Redesigning a minibinder against a protein adenylyltransferase

The target is a protein adenylyltransferase: MKRLEEIQEILRQKKPILREKFKVKEIGIFGSFVRGEEKDTSDLDILVELERPVGLIKFVGLQNYLSDELGEKVDLVTKSALKPRIKKNILSEVVYI

The starting binder is: SYIFNLVFNLLKLIFRFKGIHDPSDEEIKEMANNLLKDFLKAQGKGVIEKPTEKDLEGVDEDKLDAFLRKKLGDDYDDLFRHPFQ

Modelled complex:
């Protein structure tokens, strides 16, 4: 299981591909990994903002790509998909790359 | 197969979102095969009962996505609007 700093470095290195191929406008890490509460079974929570809405095939493609590159099970969330009740809490803790 | 894995993992997300019953991986694999069979038929490739990686070579992901949205209906649209609850 990778530490937060290592995940940040890998994402930083992949940012050009994320921007060009997957049209990622903004990407951050939130949840247990940023709070230091991760367990061996924890998913890696990643928040993305895309240049435009995408279909589920491209969404799954991005999630698979990130899981493969990071070696962690990625739980991908778009900013537009955040429910109002939890949005403030997530945005207050997210670590943007 | 890349295309098969996209459909397989999409189906896993749909069932996780619905929360009713987790089908076995074999059941999801069969569902993915059937969706790709129907997609290839709609693309004019005839009926291929178990599409291989070669049969899926060159598949247009945008056309596949549009087909799946139409085929899966509310299961697709509900997940698209609210992927995490």
């Amino acid at each position: 299981m990778k530490r937060l700093e290592e995940i940040q470095e890998i994402l930083r290195q992949k940012k050009p591909i994320l921007r060009e191929k997957f049209k990622v406008k903004e990407i951050g890490i939130f949840g247990s990994f940023v709070r230091g509460e991760e367990k061996d079974t924890s998913d890696l929570d990643i928040l993305v903002e895309l240049e435009r809405p995408v279909g589920l095939i491209k969404f799954v493609g991005l999630q698979n790509y990130l899981s493969d590159e990071l070696g962690e099970k990625v739980d991908l969330v778009t900013k537009s998909a955040l429910k109002p009740r939890i949005k403030k809490n997530i945005l207050s803790e997210v670590v943007y790359i | 197969s890349y295309i098969f894995n996209l459909v397989f993992n999409l189906l896993k997300l749909i069932f996780r979102f619905k929360g009713i019953h987790d089908p076995s991986d074999e059941e999801i694999k069969e569902m993915a095969n059937n969706l790709l069979k129907d997609f290839l038929k709609a693309q004019g490739k005839g009926v291929i009962e178990k599409p291989t990686e070669k049969d899926l070579e060159g598949v247009d992901e945008d056309k596949l996505d549009a087909f799946l949205r139409k085929k899966l209906g509310d299961d697709y649209d509900d997940l698209f609007r609210h992927p995490f609850q």

Every structure and outcome here is a computational prediction, untested by experiment.

What does N9S+D62Y+D65G do? The binder's Asn9 grazes target Val60 and Asn64, and its Asp62 forms a salt bridge with target Lys58. Its Asp65 rests against target Gly55 and Ile57 and hydrogen-bonds to the backbone of Leu56 and Ile57. Predicted affinity is far lower, and no reliable binding arrangement emerges. Glycine has no side chain to accept those hydrogen bonds, which may explain part of the loss.

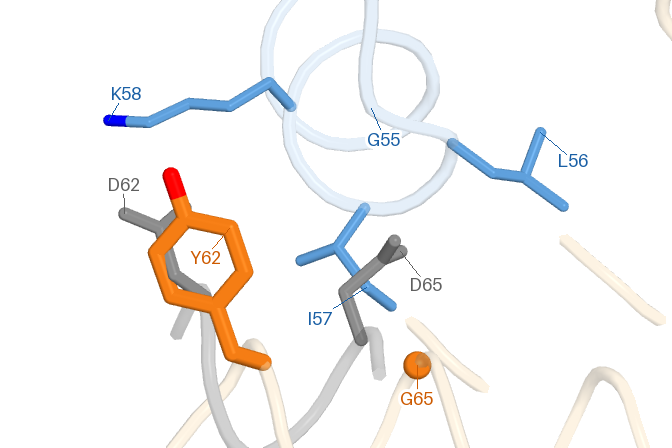
D65G and D62Y beside target Gly55 to Lys58, with old side chains gray, new ones orange and target residues blue. In every panel, a dashed line is a polar contact in that particular model; a bond that most other predictions lack is treated as absent in the text.

How does L6K+L13V fare in the binder's first helix? Leu6 lies against target Ile57 and Val60, while Leu13 brushes target Val60 and Gln63. The variant has much lower predicted affinity and cannot be placed with confidence. A charged lysine probably suits this greasy surface poorly.

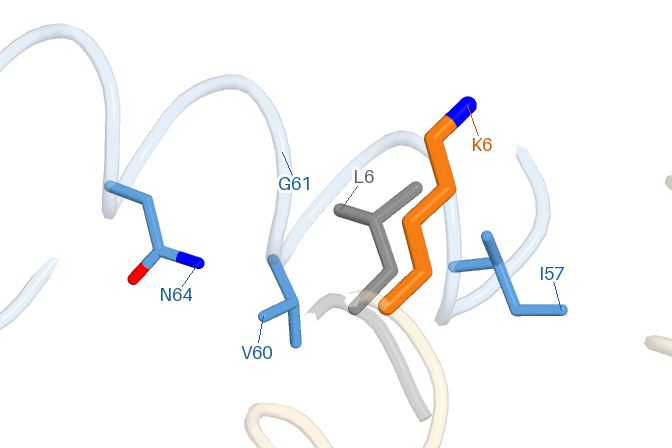
L6K beside target Ile57, Val60, Gly61 and Asn64.

What about L6I+D62S+D65N? It alters the binder's leucine on target Ile57 and Val60, its bridge to Lys58 and its backbone-binding aspartate. Predicted affinity falls sharply, leaving no trustworthy complex to inspect. Isoleucine branches closer to the backbone than leucine, and both aspartates lose their charge, so either shape or charge could matter.

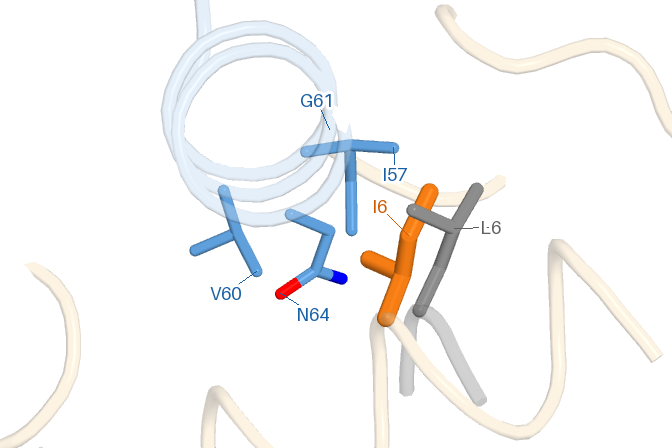
L6I with target Ile57, Val60, Gly61 and Asn64.

What follows from K29E+F80S? Lys29, in the binder's second helix, has no lasting target contact, and Phe80, in its fourth, leans on target Leu56. Predicted affinity is higher, and this variant becomes the baseline. Binder Ser80 still meets Leu56, Glu29 stays off the interface, and Phe84 loses its contact with target Asp75. These contacts do not explain the gain.

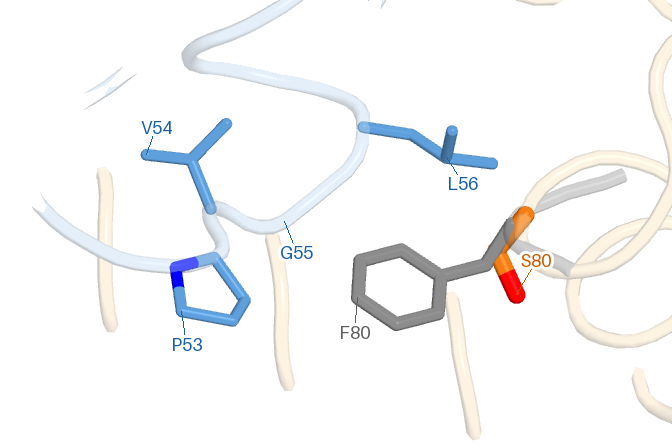
F80S near target Pro53 to Leu56.

Where does L6A+D62Y lead, given that binder Leu6 covers target Ile57 and Val60 and binder Asp62 pairs with Lys58? It gives lower predicted affinity than the baseline. Ala6 reaches only Ile57, and Tyr62 skims target Arg52. Binder Tyr2 and Glu61 pick up target Gly61 and Lys58 respectively, but binder Arg16 loses its salt bridges to target Asp43 and Asp75. Thinner hydrophobic cover is one plausible cause.

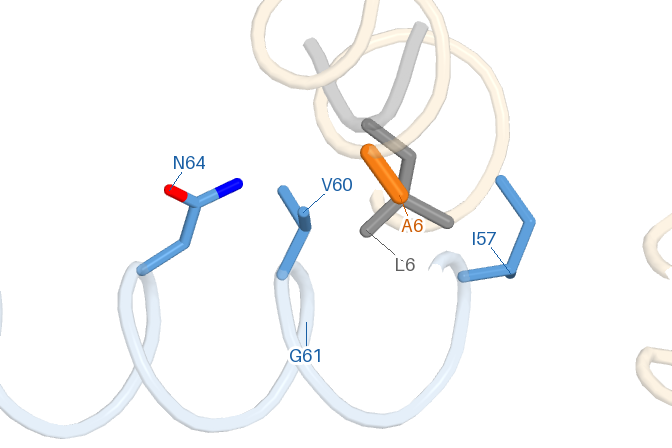
L6A facing target Ile57, Val60, Gly61 and Asn64.

What happens with D65G+Y76F? Binder Asp65 hydrogen-bonds to the target backbone at Leu56 and Ile57, and binder Tyr76 both touches Leu56 and bonds to its backbone. Predicted affinity is far lower, with no dependable fit. Neither new residue can make a side-chain hydrogen bond, so this stretch of backbone probably loses its partners.

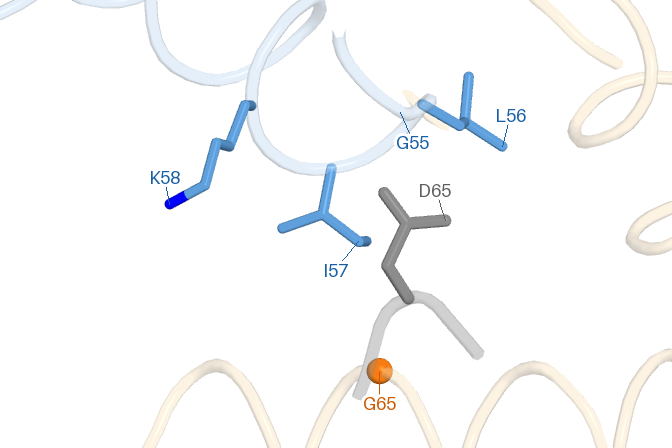
D65G next to target Gly55 to Lys58.

How does the design respond to L6F+E61R+L64F? All three original binder residues contact target Ile57, and Leu6 also meets Val60. A large drop in predicted affinity follows, and the binder's position becomes uncertain. The larger side chains may crowd Ile57, though no single change can be blamed.

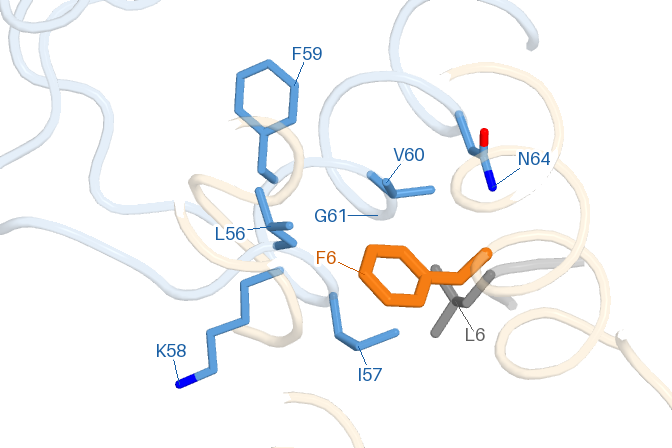
L6F, overlaid on the earlier design's pose, with target Leu56 to Gly61 and Asn64.

What is the effect of Y76H+F84D? Binder Tyr76 holds target Leu56 through packing and a hydrogen bond, whereas binder Phe84 has no persistent contact in this baseline. Predicted affinity is much lower, and no convincing complex forms. The shorter histidine may miss the backbone, and aspartate may be a poor neighbour for the target's nonpolar residues.

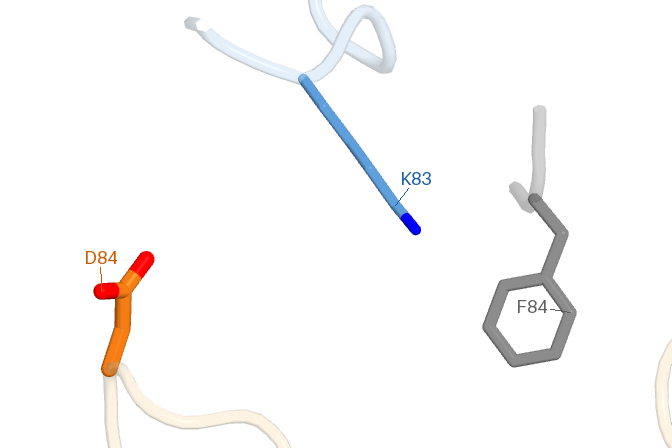
F84D, overlaid on the earlier design's pose, with target Lys83.

What does S80H+P83W+F84Q bring to the binder's fourth helix? Its Ser80 touches target Leu56, its Pro83 touches target Ala81, and its Phe84 lacks a steady partner. Predicted affinity is about unchanged, so the baseline stays. His80 bonds to the backbone of target Val54 and touches Gly55 and Leu56, while Gln84 meets target Pro53. Trp83 lies on target Leu56 and Phe59, its backbone bonding to target Thr78 and Ser80. Losses elsewhere, including binder Asp65's bond to Leu56, may offset these gains.

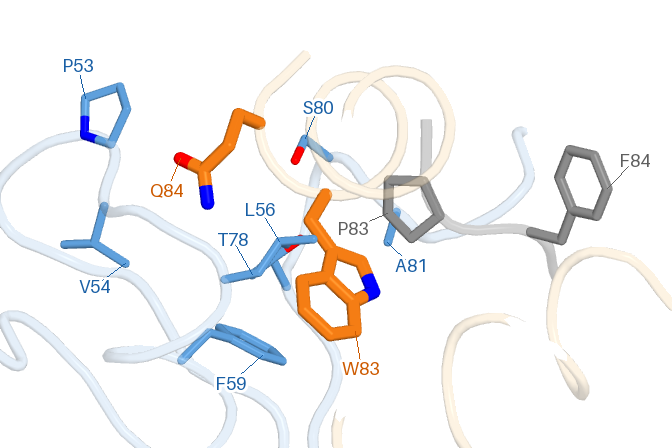
P83W and F84Q near target Pro53, Leu56, Phe59, Thr78 and Ser80, with the old binder overlaid on the new pose.

How much does D62E+D65N+Q85H matter? Binder Asp62 pairs with target Lys58, Asp65 bonds to the target backbone, and the terminal Gln85 grazes target Lys83. Predicted affinity is far lower. Yet Glu62 keeps the bridge and Asn65 the hydrogen bonds, while His85 brushes target Asp75 and Val77 and binder Glu61 leaves Ile57. The contacts explain little, but a negative charge at binder position 65 may count, since backbone NH groups at the start of a helix favor one.

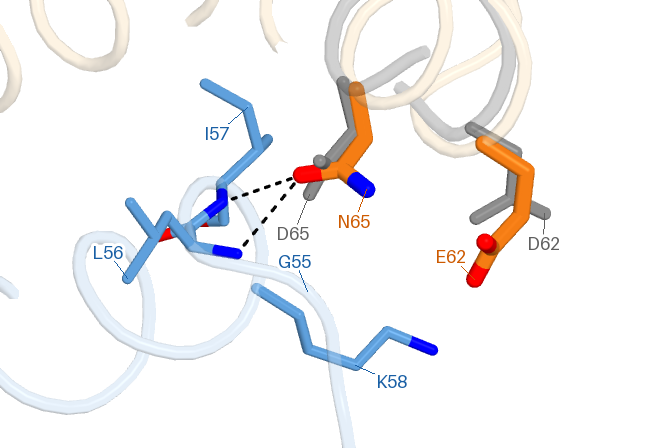
D65N and D62E alongside target Gly55 to Lys58.

What comes of N5Q+D65F? Binder Asn5 only just reaches target Asn64, while binder Asp65 sits against Gly55 and bonds to the adjoining backbone. The result is a steep fall in predicted affinity, without a credible binding mode. A phenyl ring cannot replace those bonds and may be too bulky here.

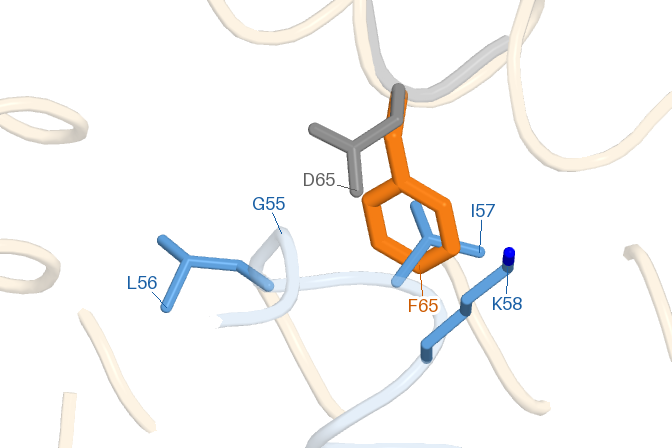
D65F, overlaid on the earlier design's pose, with target Gly55 to Lys58.

And L6M+D65T, which replaces the binder's leucine over target Ile57 and Val60 and its aspartate at the target backbone? Predicted affinity again comes out far lower, and the placement is unresolved. Threonine can hydrogen-bond but is short and neutral, and flexible methionine may fit less snugly than leucine.

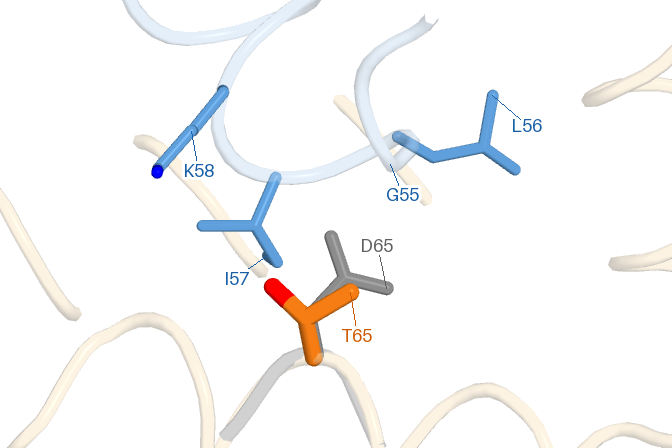
D65T, overlaid on the earlier design's pose, with target Gly55 to Lys58.

How does L6F+L10V+Q85L compare? Binder Leu6 and Leu10 together cover target Leu56, Ile57 and Val60, and binder Gln85 lightly touches Lys83. This variant is far lower in predicted affinity, with no clear docking position. Enlarging one leucine while shrinking the other could spoil the fit of the helix face.

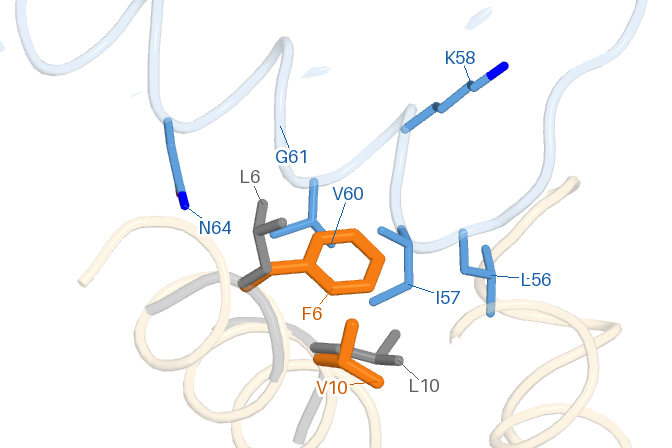
L6F and L10V, overlaid on the earlier design's pose, near target Leu56, Ile57 and Val60.

What does E49P+K50R+P83L do? Glu49 and Lys50 lie in a binder loop without steady target contact, and binder Pro83 rests on target Ala81. Predicted affinity is far higher, making this the new baseline. Leu83 settles against target Phe59, and its backbone bonds to target Thr78 and Ser80. The backbones of binder His82 and Phe84 gain bonds to target Ser80 and Arg52 respectively, while the salt bridges to target Asp43 and Lys58 disappear. Replacing proline frees a backbone NH, which plausibly helps. However, Trp83 makes similar contacts in a variant with no net gain, so leucine's fit or the accompanying changes may matter, although the two loop residues remain off the interface.

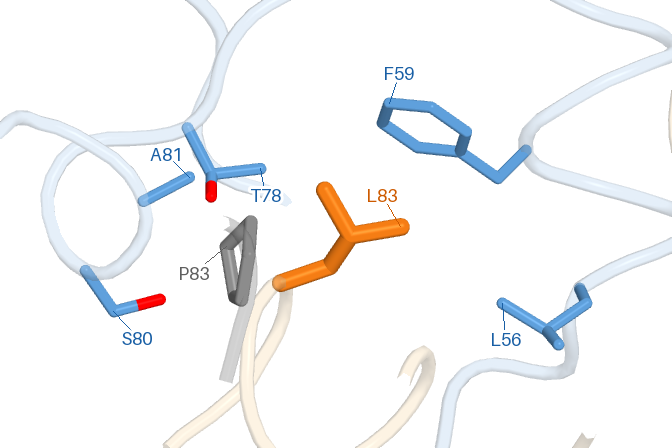
P83L among target Leu56, Phe59, Thr78, Ser80 and Ala81, with the old binder overlaid on the new pose.

Where does R16K+D65E leave the design? Binder Arg16 pairs with target Asp75, and binder Asp65 bonds to the backbone of Leu56 and Ile57. Predicted affinity holds roughly level, and the changes are not kept. Lys16 preserves the bridge, while Glu65 retains the hydrogen bonds and adds one to the backbone of target Lys58. With charge conserved, both positions seem to tolerate a different length.

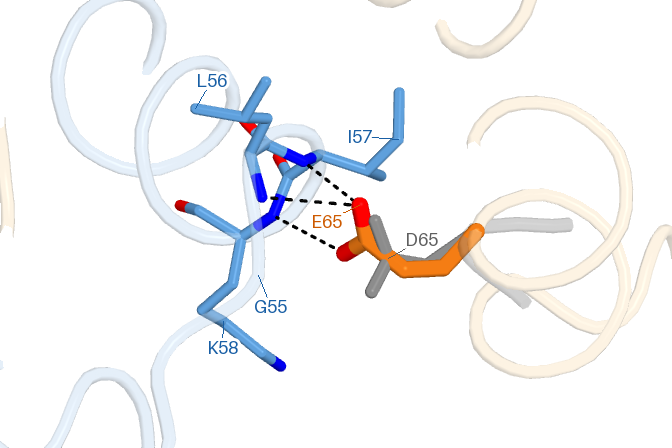
D65E against target Gly55 to Lys58.

What results from L6Y+Y76F, with binder Leu6 on target Ile57 and Val60 and binder Tyr76 bonded to the Leu56 backbone? Predicted affinity is lower. Tyr6 keeps Ile57 but trades Val60 for target Gly61 and Asn64, and Phe76 touches Leu56 without the hydrogen bond. The binder's third helix regains contacts with Ile57 and Lys58, while its Phe84 loses target Arg52 and Thr78. The shift away from Val60 and the missing hydroxyl could both contribute.

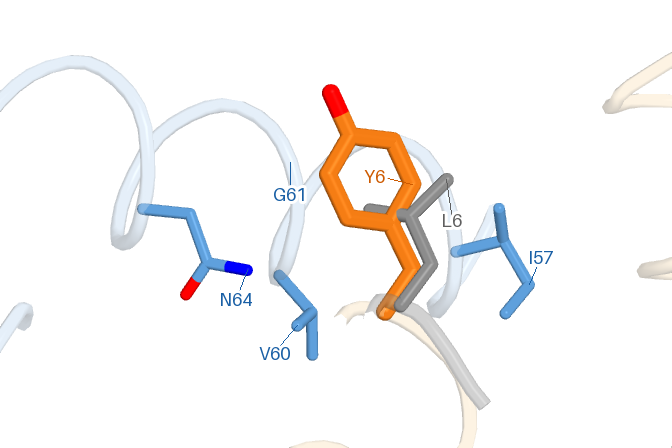
L6Y beside target Ile57, Val60, Gly61 and Asn64.

The best design overall carries K29E+E49P+K50R+F80S+P83L and has far higher predicted affinity than the start: SYIFNLVFNLLKLIFRFKGIHDPSDEEIEEMANNLLKDFLKAQGKGVIPRPTEKDLEGVDEDKLDAFLRKKLGDDYDDLSRHLFQ

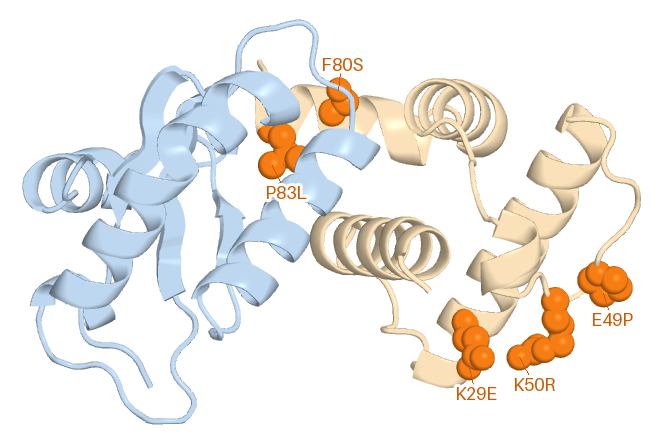
The final complex, with the target pale blue, the binder pale orange and side chains that differ from the start as orange spheres.

The predictions favor a binder that covers the target's hydrophobic Leu56, Ile57, Phe59 and Val60, here with leucines at binder positions 6, 10, 13, 68, 79 and 83. Around that patch they favor partners for the target backbone: a carboxylate, Asp or Glu, at binder position 65 and a tyrosine at 76. In the best design the backbone of binder residues 82 to 84 also bonds to target Arg52, Thr78 and Ser80, and a positive side chain at binder position 16 pairs with target Asp75. The salt bridges to target Asp43 and Lys58 appear dispensable.

The predictions argue against a neutral residue at binder position 65 and against replacing Leu6 or Tyr76. Every such variant has lower predicted affinity, though each carries other changes too, so these lessons rest on recurring patterns and not on isolated tests.